The target was an ankyrin repeat domain-containing protein from Enterobacterales.

Target sequence: MDEFSLDTLKSYIEKNQTSLFYDYLIKHQLDTNINILSWCLLSIFSKSENENHQYYNLFCLVVGLFKDVNTPINGRLPLEIAYSINNIKFYIHLLLNGADPQKKNSKYKSTYEIIIKDENEKFLSYIMRYEQSLINEIQKRKSTH

Starting binder sequence: NDDKKLADKLLDIAKELLAEIRELLAEILELREEKEKNTDKAKEIEKEIKEKRKILNKVAIEYIKVFDALEEVLQ

Predicted starting complex, target first:
Amino acid sequence: MDEFSLDTLKSYIEKNQTSLFYDYLIKHQLDTNINILSWCLLSIFSKSENENHQYYNLFCLVVGLFKDVNTPINGRLPLEIAYSINNIKFYIHLLLNGADPQKKNSKYKSTYEIIIKDENEKFLSYIMRYEQSLINEIQKRKSTH
Amino acid sequence: NDDKKLADKLLDIAKELLAEIRELLAEILELREEKEKNTDKAKEIEKEIKEKRKILNKVAIEYIKVFDALEEVLQ
């Protein structure tokens, strides 16, 4: 198979075949193609609602290929999409990879603003644990050095 | 120097704001559980939640501003 086929790429995602998926992207030089990577990420998000973690390894692979994880996908930030599908594991992974909860989407709203407006205290509570770890790390580096 | 002193102050403020945010979140989550259990007082409990949410929103916005300033100083 020398020609690129979106159906083949879709099949690798649906069957969760991480190695075949990656090799296919590299073979066709699509590992830096933002449109293809965005499409892949949306496909993975659609299968990962309500803490479905089945595709987590594939998700991490695709996120690692993004040069900037704050790249809007159809006007929405990846962080905002992870929130909208109620997947905290995906959300935290994006934060660890440089997602900025204050970055504005195409409607000039940050992910923080969306969460606060939704009054989603459970989700916000998980995020504040992450913020606590950042503060602790800054404090630790100050003490060590 | 001035940058180190500013970073220390911003860190202390961020720690205090984060502690307040986490306390408010814990209080709101407890009130939401109480509201589910106590339908007779649900309206009163919801008023209290609403007031705590107002404070939480203000403190969360302030935390974000302070943390951004801290990161800028630490660059």
């Amino acid at each position: 198979m020398d020609e690129f086929s979106l159906d083949t790429l879709k099949s690798y995602i649906e069957k969760n075949q991480t190695s075949l998926f990656y090799d296919y992207l590299i073979k066709h030089q699509l590992d830096t193609n933002i449109n293809i990577l965005s499409w892949c990420l949306l496909s993975i998000f659609s299968k990962s609602e309500n803490e479905n973690h089945q595709y987590y390894n594939l998700f991490c692979l695709v996120v690692g290929l993004f040069k900037d994880v704050n790249t809007p996908i159809n006007g929405r930030l990846p962080l905002e999409i992870a929130y909208s599908i109620n997947n905290i594991k995906f959300y935290i992974h994006l934060l660890l990879n440089g997602a900025d909860p204050q970055k504005k989407n195409s409607k000039y709203k940050s992910t923080y603003e969306i969460i606060i407006k939704d009054e989603n205290e459970k989700f916000l509570s998980y995020i504040m644990r992450y913020e606590q770890s950042l503060i602790n790390e800054i404090q630790k580096r100050k003490s060590t050095h | 120097n001035d940058d180190k002193k500013l970073a220390d102050k911003l860190l202390d403020i961020a720690k205090e704001l984060l502690a307040e945010i986490r306390e408010l979140l814990a209080e709101i989550l407890e009130l939401r559980e109480e509201k589910e259990k106590n339908t007779d007082k649900a309206k009163e409990i919801e008023k209290e939640i609403k007031e705590k949410r107002k404070i939480l929103n203000k403190v969360a916005i302030e935390y974000i501003k302070v943390f951004d300033a801290l990161e800028e100083v630490l660059q």

The structures and binding effects described here, however plausible, were all computed rather than measured.

The first variant combined L11F, in the binder's first helix, with Y63V, in its second. L11 had rested against the target's I135, I138 and Q139, while Y63 had hydrogen-bonded to the target's E131. The variant was predicted to bind far more weakly than the starting design, which remained the reference, meaning the best design so far. No reliable bound structure emerged. Valine cannot make tyrosine's hydrogen bond, which offered a possible explanation, though the mutations were not separated.

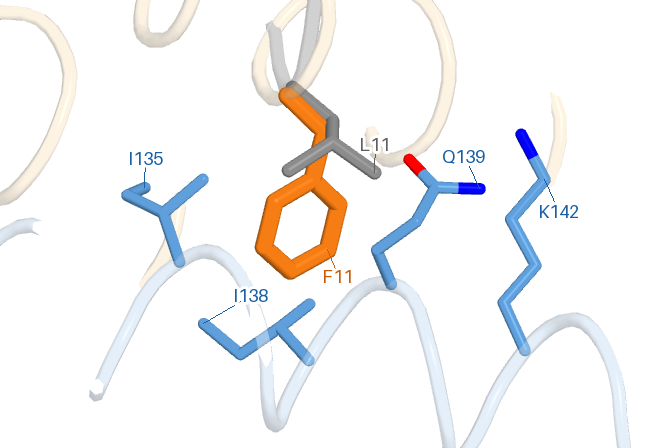
L11F overlaid on the reference pose near target I135, I138, Q139 and K142, with the old side chain gray, the new one orange and target residues blue. The close-ups each come from a single predicted structure, whose polar contacts are dashed; some don't hold up in repeat predictions, and the text doesn't count them.

Next came D8Q and I28S, both in the first helix. D8 had formed a salt bridge with the target's K142, and I28 had leaned on the target's E121. This pair was predicted to bind much more weakly, and the binder could not be placed with confidence. Losing a complementary charge, a nonpolar contact or both may have been responsible.

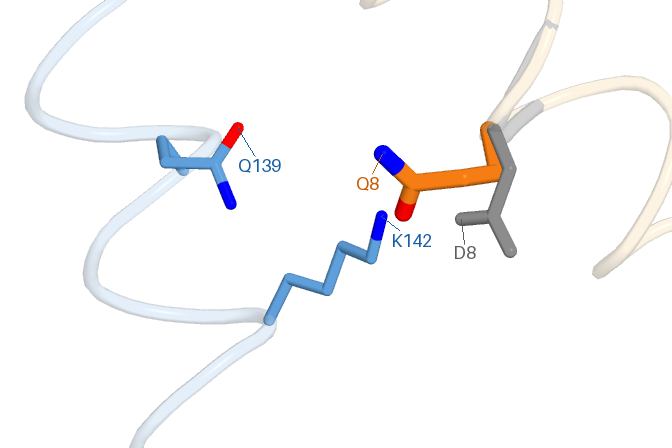
D8Q overlaid on the reference pose, beside target Q139 and K142.

In the second helix, L56Y replaced a leucine that grazed the target's L124, and L74M one that lay against the target's I138. The resulting binder was predicted to bind far more weakly. Its position was too uncertain for contacts to explain why, although tyrosine may have been too bulky at position 56.

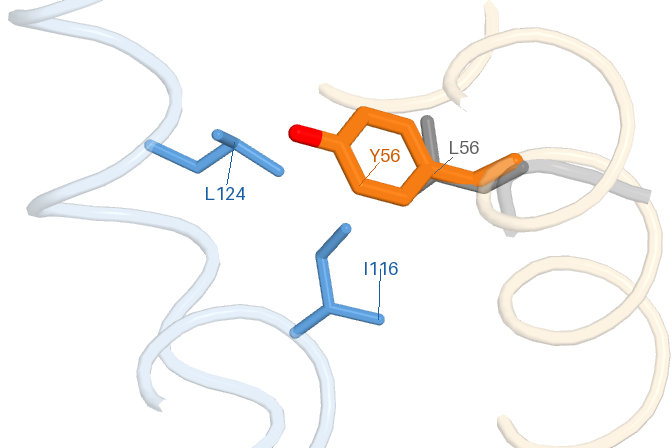
L56Y superimposed on the reference pose, with target I116 and L124.

D8F and L29N altered opposite ends of the first helix, where D8 had paired with the target's K142 and L29 had touched the target's E121 and K122. Predicted binding was much weaker, with no dependable pose. Like glutamine, phenylalanine removed the negative charge at position 8, suggesting that the salt bridge mattered, but neither mutation was tested alone.

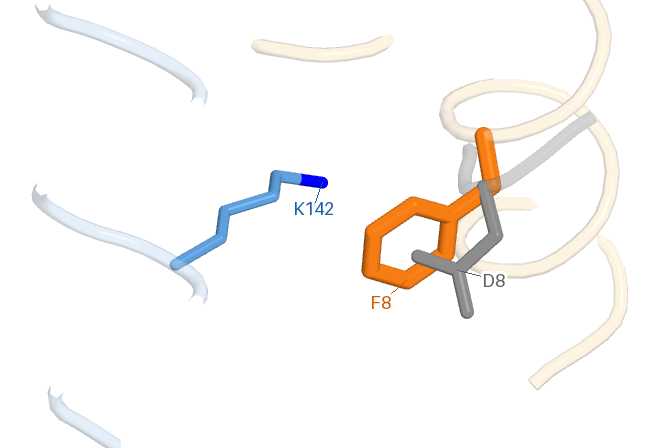
D8F beside target K142.

Another variant carried R53Q and D68E in the second helix. R53 had made salt bridges to the target's E119 and E121, and D68 a hydrogen bond to Q102 in a target loop. It was predicted to bind far more weakly and gave no trustworthy complex. Neutral glutamine probably suited the acidic patch less well, and the longer glutamate may have misplaced the hydrogen bond.

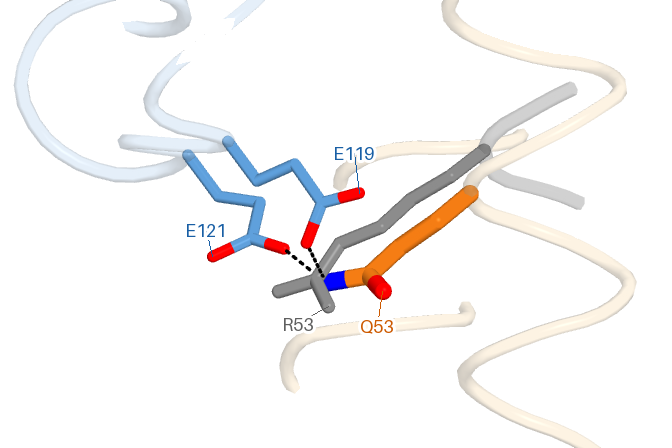
R53Q with target E119 and E121.

R32P was paired with L74E. Late in the first helix, R32 had formed a salt bridge with the target's E121, while L74 had contacted the target's I138. The prediction was for much weaker binding, and the new contacts could not be established. Proline removes the charge and tends to break helices, and glutamate is a poor partner for isoleucine, so either could have hurt.

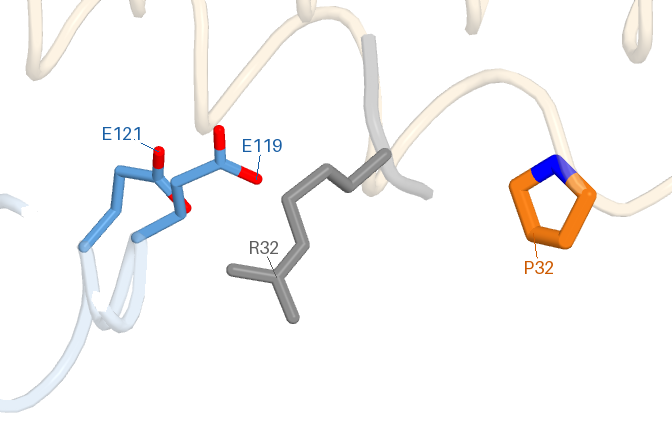
R32P overlaid on the reference pose, near target E119 and E121.

L11E and K15R changed adjacent turns of the first helix. Both original residues had touched the target's I135, with L11 also reaching its I138 and Q139. This variant was predicted to bind far more weakly. No convincing arrangement was found, but a negative charge facing those isoleucines was a plausible cause.

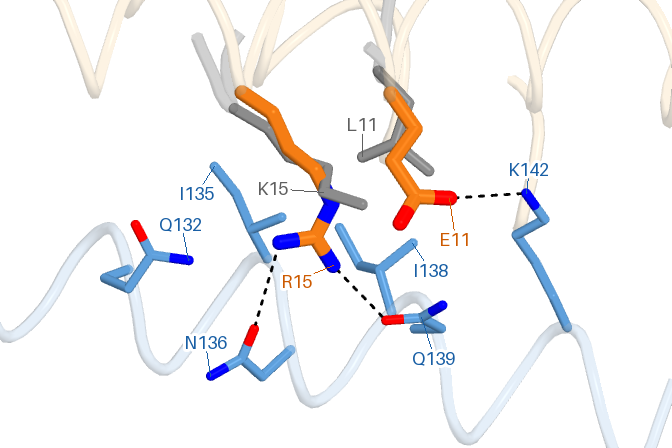
L11E and K15R facing target Q132, I135, N136, I138, Q139 and K142.

K15I and F67K changed a residue in each helix. K15 had lain against the target's I135, and F67 against its I135 and I138. The variant was predicted to bind more tightly and became the reference, carrying both mutations forward. I15 kept the contact with target I135, while K67 formed a salt bridge with target E131. The pair seemed to match the surface better, setting a nonpolar residue against a nonpolar one and a positive charge against a negative one, though neither mutation could be credited alone.

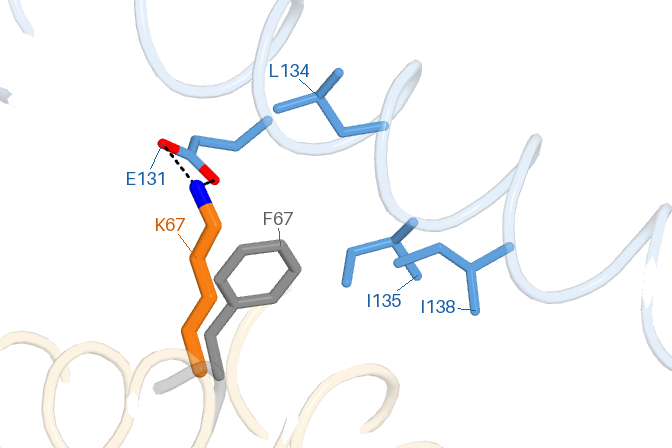
F67K among target E131, L134, I135 and I138.

On that background came L18M and Y63F. L18, midway along the first helix, had nestled among the target's M128, E131, Q132 and I135, and Y63 had hydrogen-bonded to that same E131. Binding was predicted to be weaker. M18 retained only target E131 and Q132, F63 touched E131 without the hydrogen bond, and the binder's R22 lost its packing against Q132. The missing hydroxyl and the reduced nonpolar contact were both likely contributors.

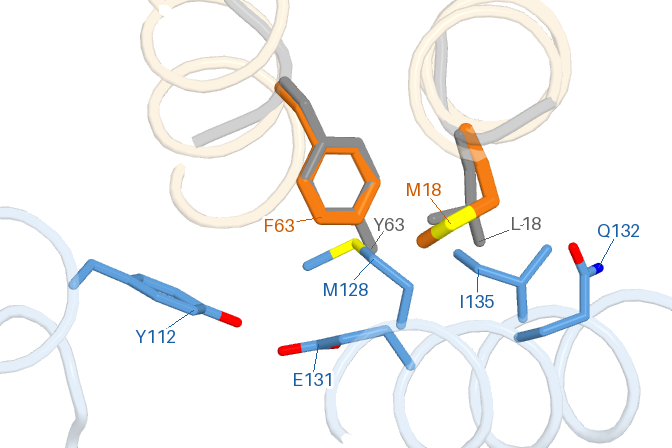
L18M and Y63F with target Y112, M128, E131, Q132 and I135.

D3R was then combined with L11F. D3, near the start of the first helix, had no lasting contact with the target, whereas L11 had met the target's I135, I138 and Q139. The variant was predicted to bind about as tightly as the reference, which was kept. F11 had the same partners as leucine, although K67 no longer packed against target E131, nor L74 against target I138. Phenylalanine thus seemed tolerable here, pointing toward Y63V as the larger problem in the first variant.

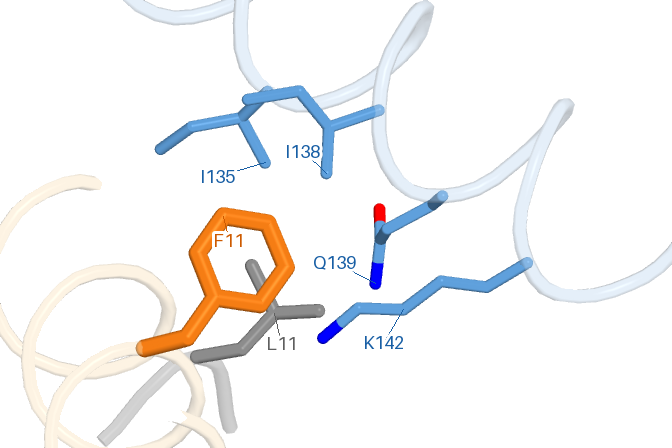
L11F against target I135, I138, Q139 and K142.

The next variant joined R22F to K67S. In the first helix, R22 had touched the target's M128 and hydrogen-bonded to its Q132, while lying near its similarly charged R129. K67 had paired with target E131. This combination was predicted to bind more weakly. F22 lay across target M128, R129 and Q132, but S67 scarcely reached E131, and the binder's L18 and L25 lost contact with M128. Losing the salt bridge may have outweighed anything the ring offered.

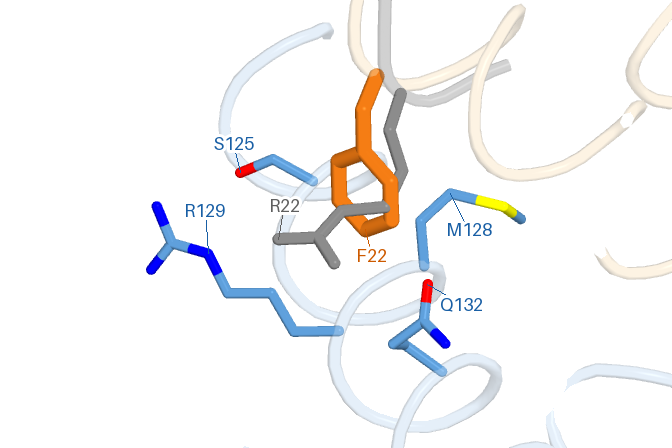
R22F near target S125, M128, R129 and Q132.

D3R appeared again, now with L25Y. D3 had no steady partner, while L25, further along the first helix, had contacted the target's E121, L124, S125 and M128. Weaker binding was predicted. Y25 touched target E121, K122 and S125, giving up the nonpolar L124 and M128. The second helix gained some packing, but its R53 lost the salt bridge to target E119. The larger ring probably fitted leucine's place poorly and shifted the binder.

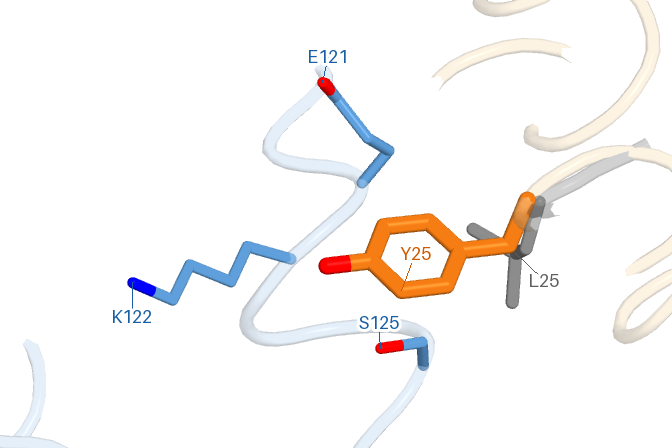
L25Y with the reference binder overlaid on the new pose, beside target E121, K122 and S125.

R53N and Y63V both lay in the second helix, where R53 had bridged the target's E119 and E121 and Y63 had hydrogen-bonded to its E131. The variant was predicted to bind far more weakly. N53 still touched target E119 but made no salt bridges, and V63 had no stable target contact. Packing also shifted elsewhere, with the binder's I15 leaving target I135. The shorter side chains apparently removed polar anchors at separate parts of the interface.

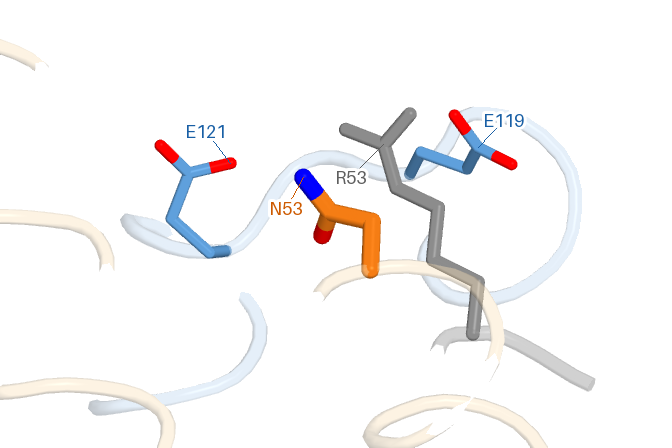
R53N beside target E119 and E121.

L11F was next paired with D68F. L11 had sat against the target's I135, I138 and Q139, and D68 had hydrogen-bonded to its Q102. Modelled binding was much weaker. F11 kept its contacts and added target K142, but F68 only brushed Q102, and the binder's R22 lost its hydrogen bond to target Q132. Because L11F had been tolerated alongside D3R, D68F was the likelier cause.

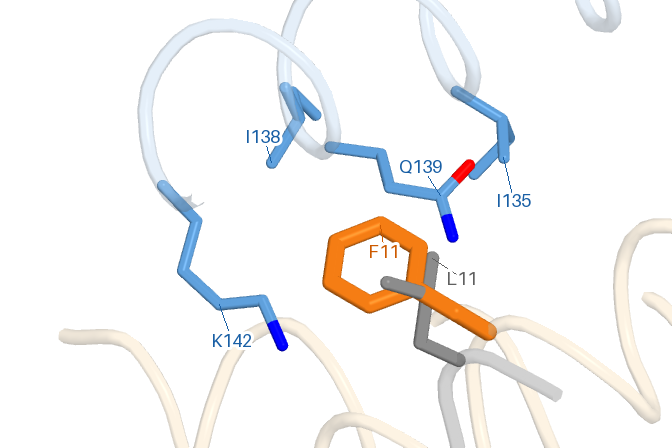
L11F alongside target I135, I138, Q139 and K142.

L56I and D68L followed in the second helix. L56 had only skimmed the target's E121 and L124, while D68 had supplied the hydrogen bond to its Q102. This binder was predicted to bind far more weakly. I56 stayed marginal, L68 touched Q102 without bonding to it, and the binder's L18 and L25 came away from target M128. Every replacement of D68, even glutamate, had accompanied a large predicted loss, suggesting that both the length and the polarity of aspartate mattered.

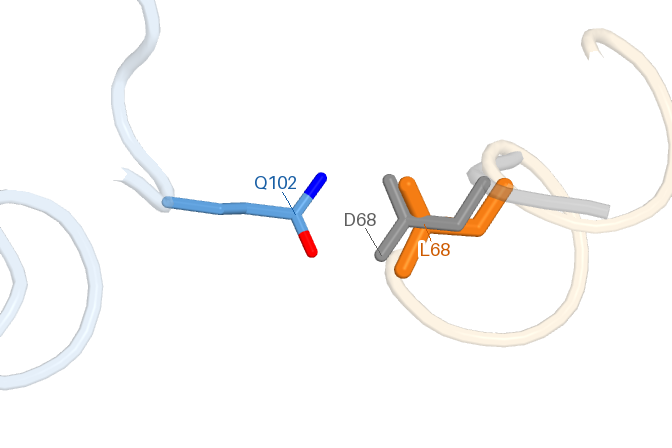
D68L next to target Q102.

N57K and L70R added positive charge to the second helix. N57 had rested on the target's I116, and L70 had lightly touched its I138. The variant was predicted to bind more tightly, so both mutations entered the reference. K57 kept the I116 contact and formed a salt bridge with target E119, while R70 remained peripheral. The binder's A60 gained contact with I116, though L11 left target Q139 and L74 left target I138. The new charge pair may have helped, but its effect could not be separated from that of L70R.

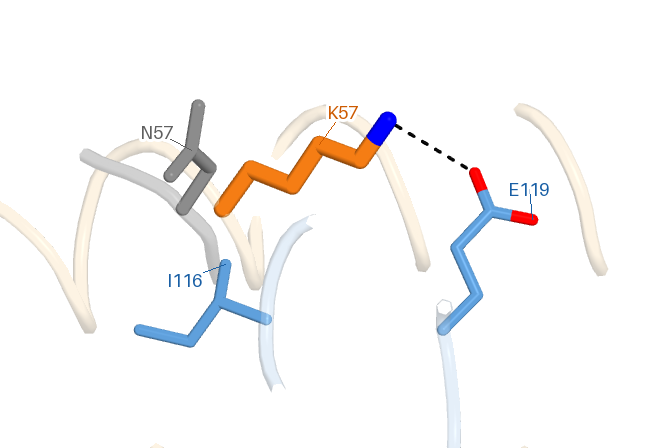
N57K with target I116 and E119.

R22F was then tried with K57A. R22 had hydrogen-bonded to the target's Q132, close to its R129, and K57 had contacted target I116 and paired with E119. Tighter binding was predicted, and this variant became the reference. F22 spread over target M128, R129 and Q132. A57 hardly reached the target, but the binder's L56, I61 and R70 settled against target L124, I116 and I138, respectively, while L25 lost L124. Phenylalanine plausibly replaced charge repulsion with packing, and alanine may have let the second helix fit more closely. The salt bridge at position 57 appeared dispensable, and K67S now looked the likelier cause of the earlier loss with R22F.

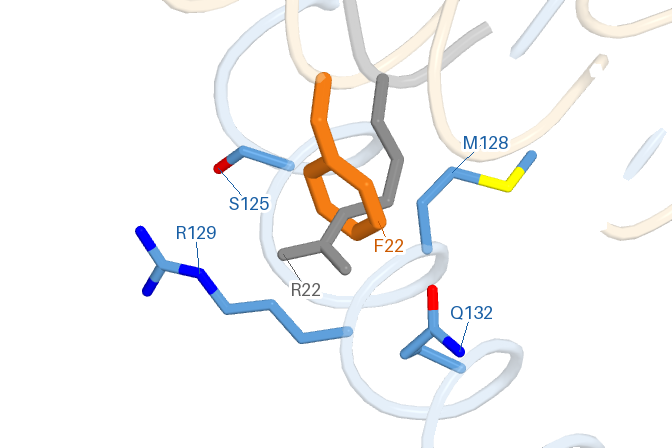
R22F facing target S125, M128, R129 and Q132.

I15Y and F22L revisited the first helix, where I15 had touched the target's I135 and F22 its M128, R129 and Q132. The variant was predicted to bind more weakly and was not kept. Y15 retained target I135 and added a hydrogen bond to target N136, and L22 kept phenylalanine's partners, so the local contacts did not explain the loss. The first helix gained packing while L56, I61 and K67 in the second lost some, hinting at a less favorable seating.

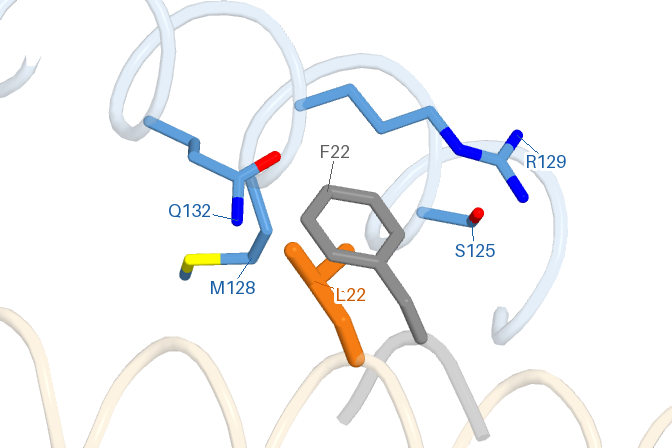
F22L near target S125, M128, R129 and Q132.

The best design overall therefore carried K15I, R22F, N57A, F67K and L70R, and was predicted to bind far more tightly than the starting design, with a confidently modelled interface.

Final binder sequence: NDDKKLADKLLDIAIELLAEIFELLAEILELREEKEKNTDKAKEIEKEIKEKRKILAKVAIEYIKVKDAREEVLQ

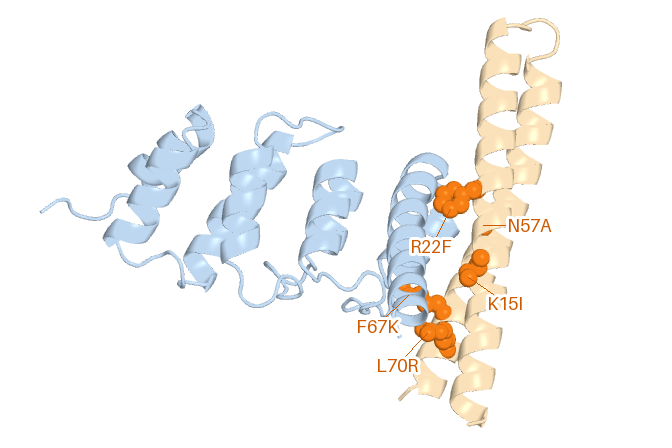
The whole final complex, with the target pale blue, the binder pale orange and the side chains that differ from the start as orange spheres.

Since mutations always came in pairs, the lessons for single positions remained inferences. Along the binder's first helix, the predictions favored a nonpolar stripe: L11 and I15 against target I135, L18, I21 and F22 around target M128, and L25 and I28 beside target E121. In the second helix, they favored nonpolar L56, A60, I61 and I64 against target L124, I116 and Y112, with alanine sufficient at position 57.

Around that core, they favored matched polar partners: acidic D8 for target K142, basic R32 and R53 for target E121, the Y63 hydroxyl and the K67 charge for target E131, and the short acid D68 for target Q102. They argued against removing those partners, putting a charge at binder position 11 or tyrosine at 25 or 56, and introducing proline at 32. Opposite the target's R129, they favored an aromatic ring over another positive charge.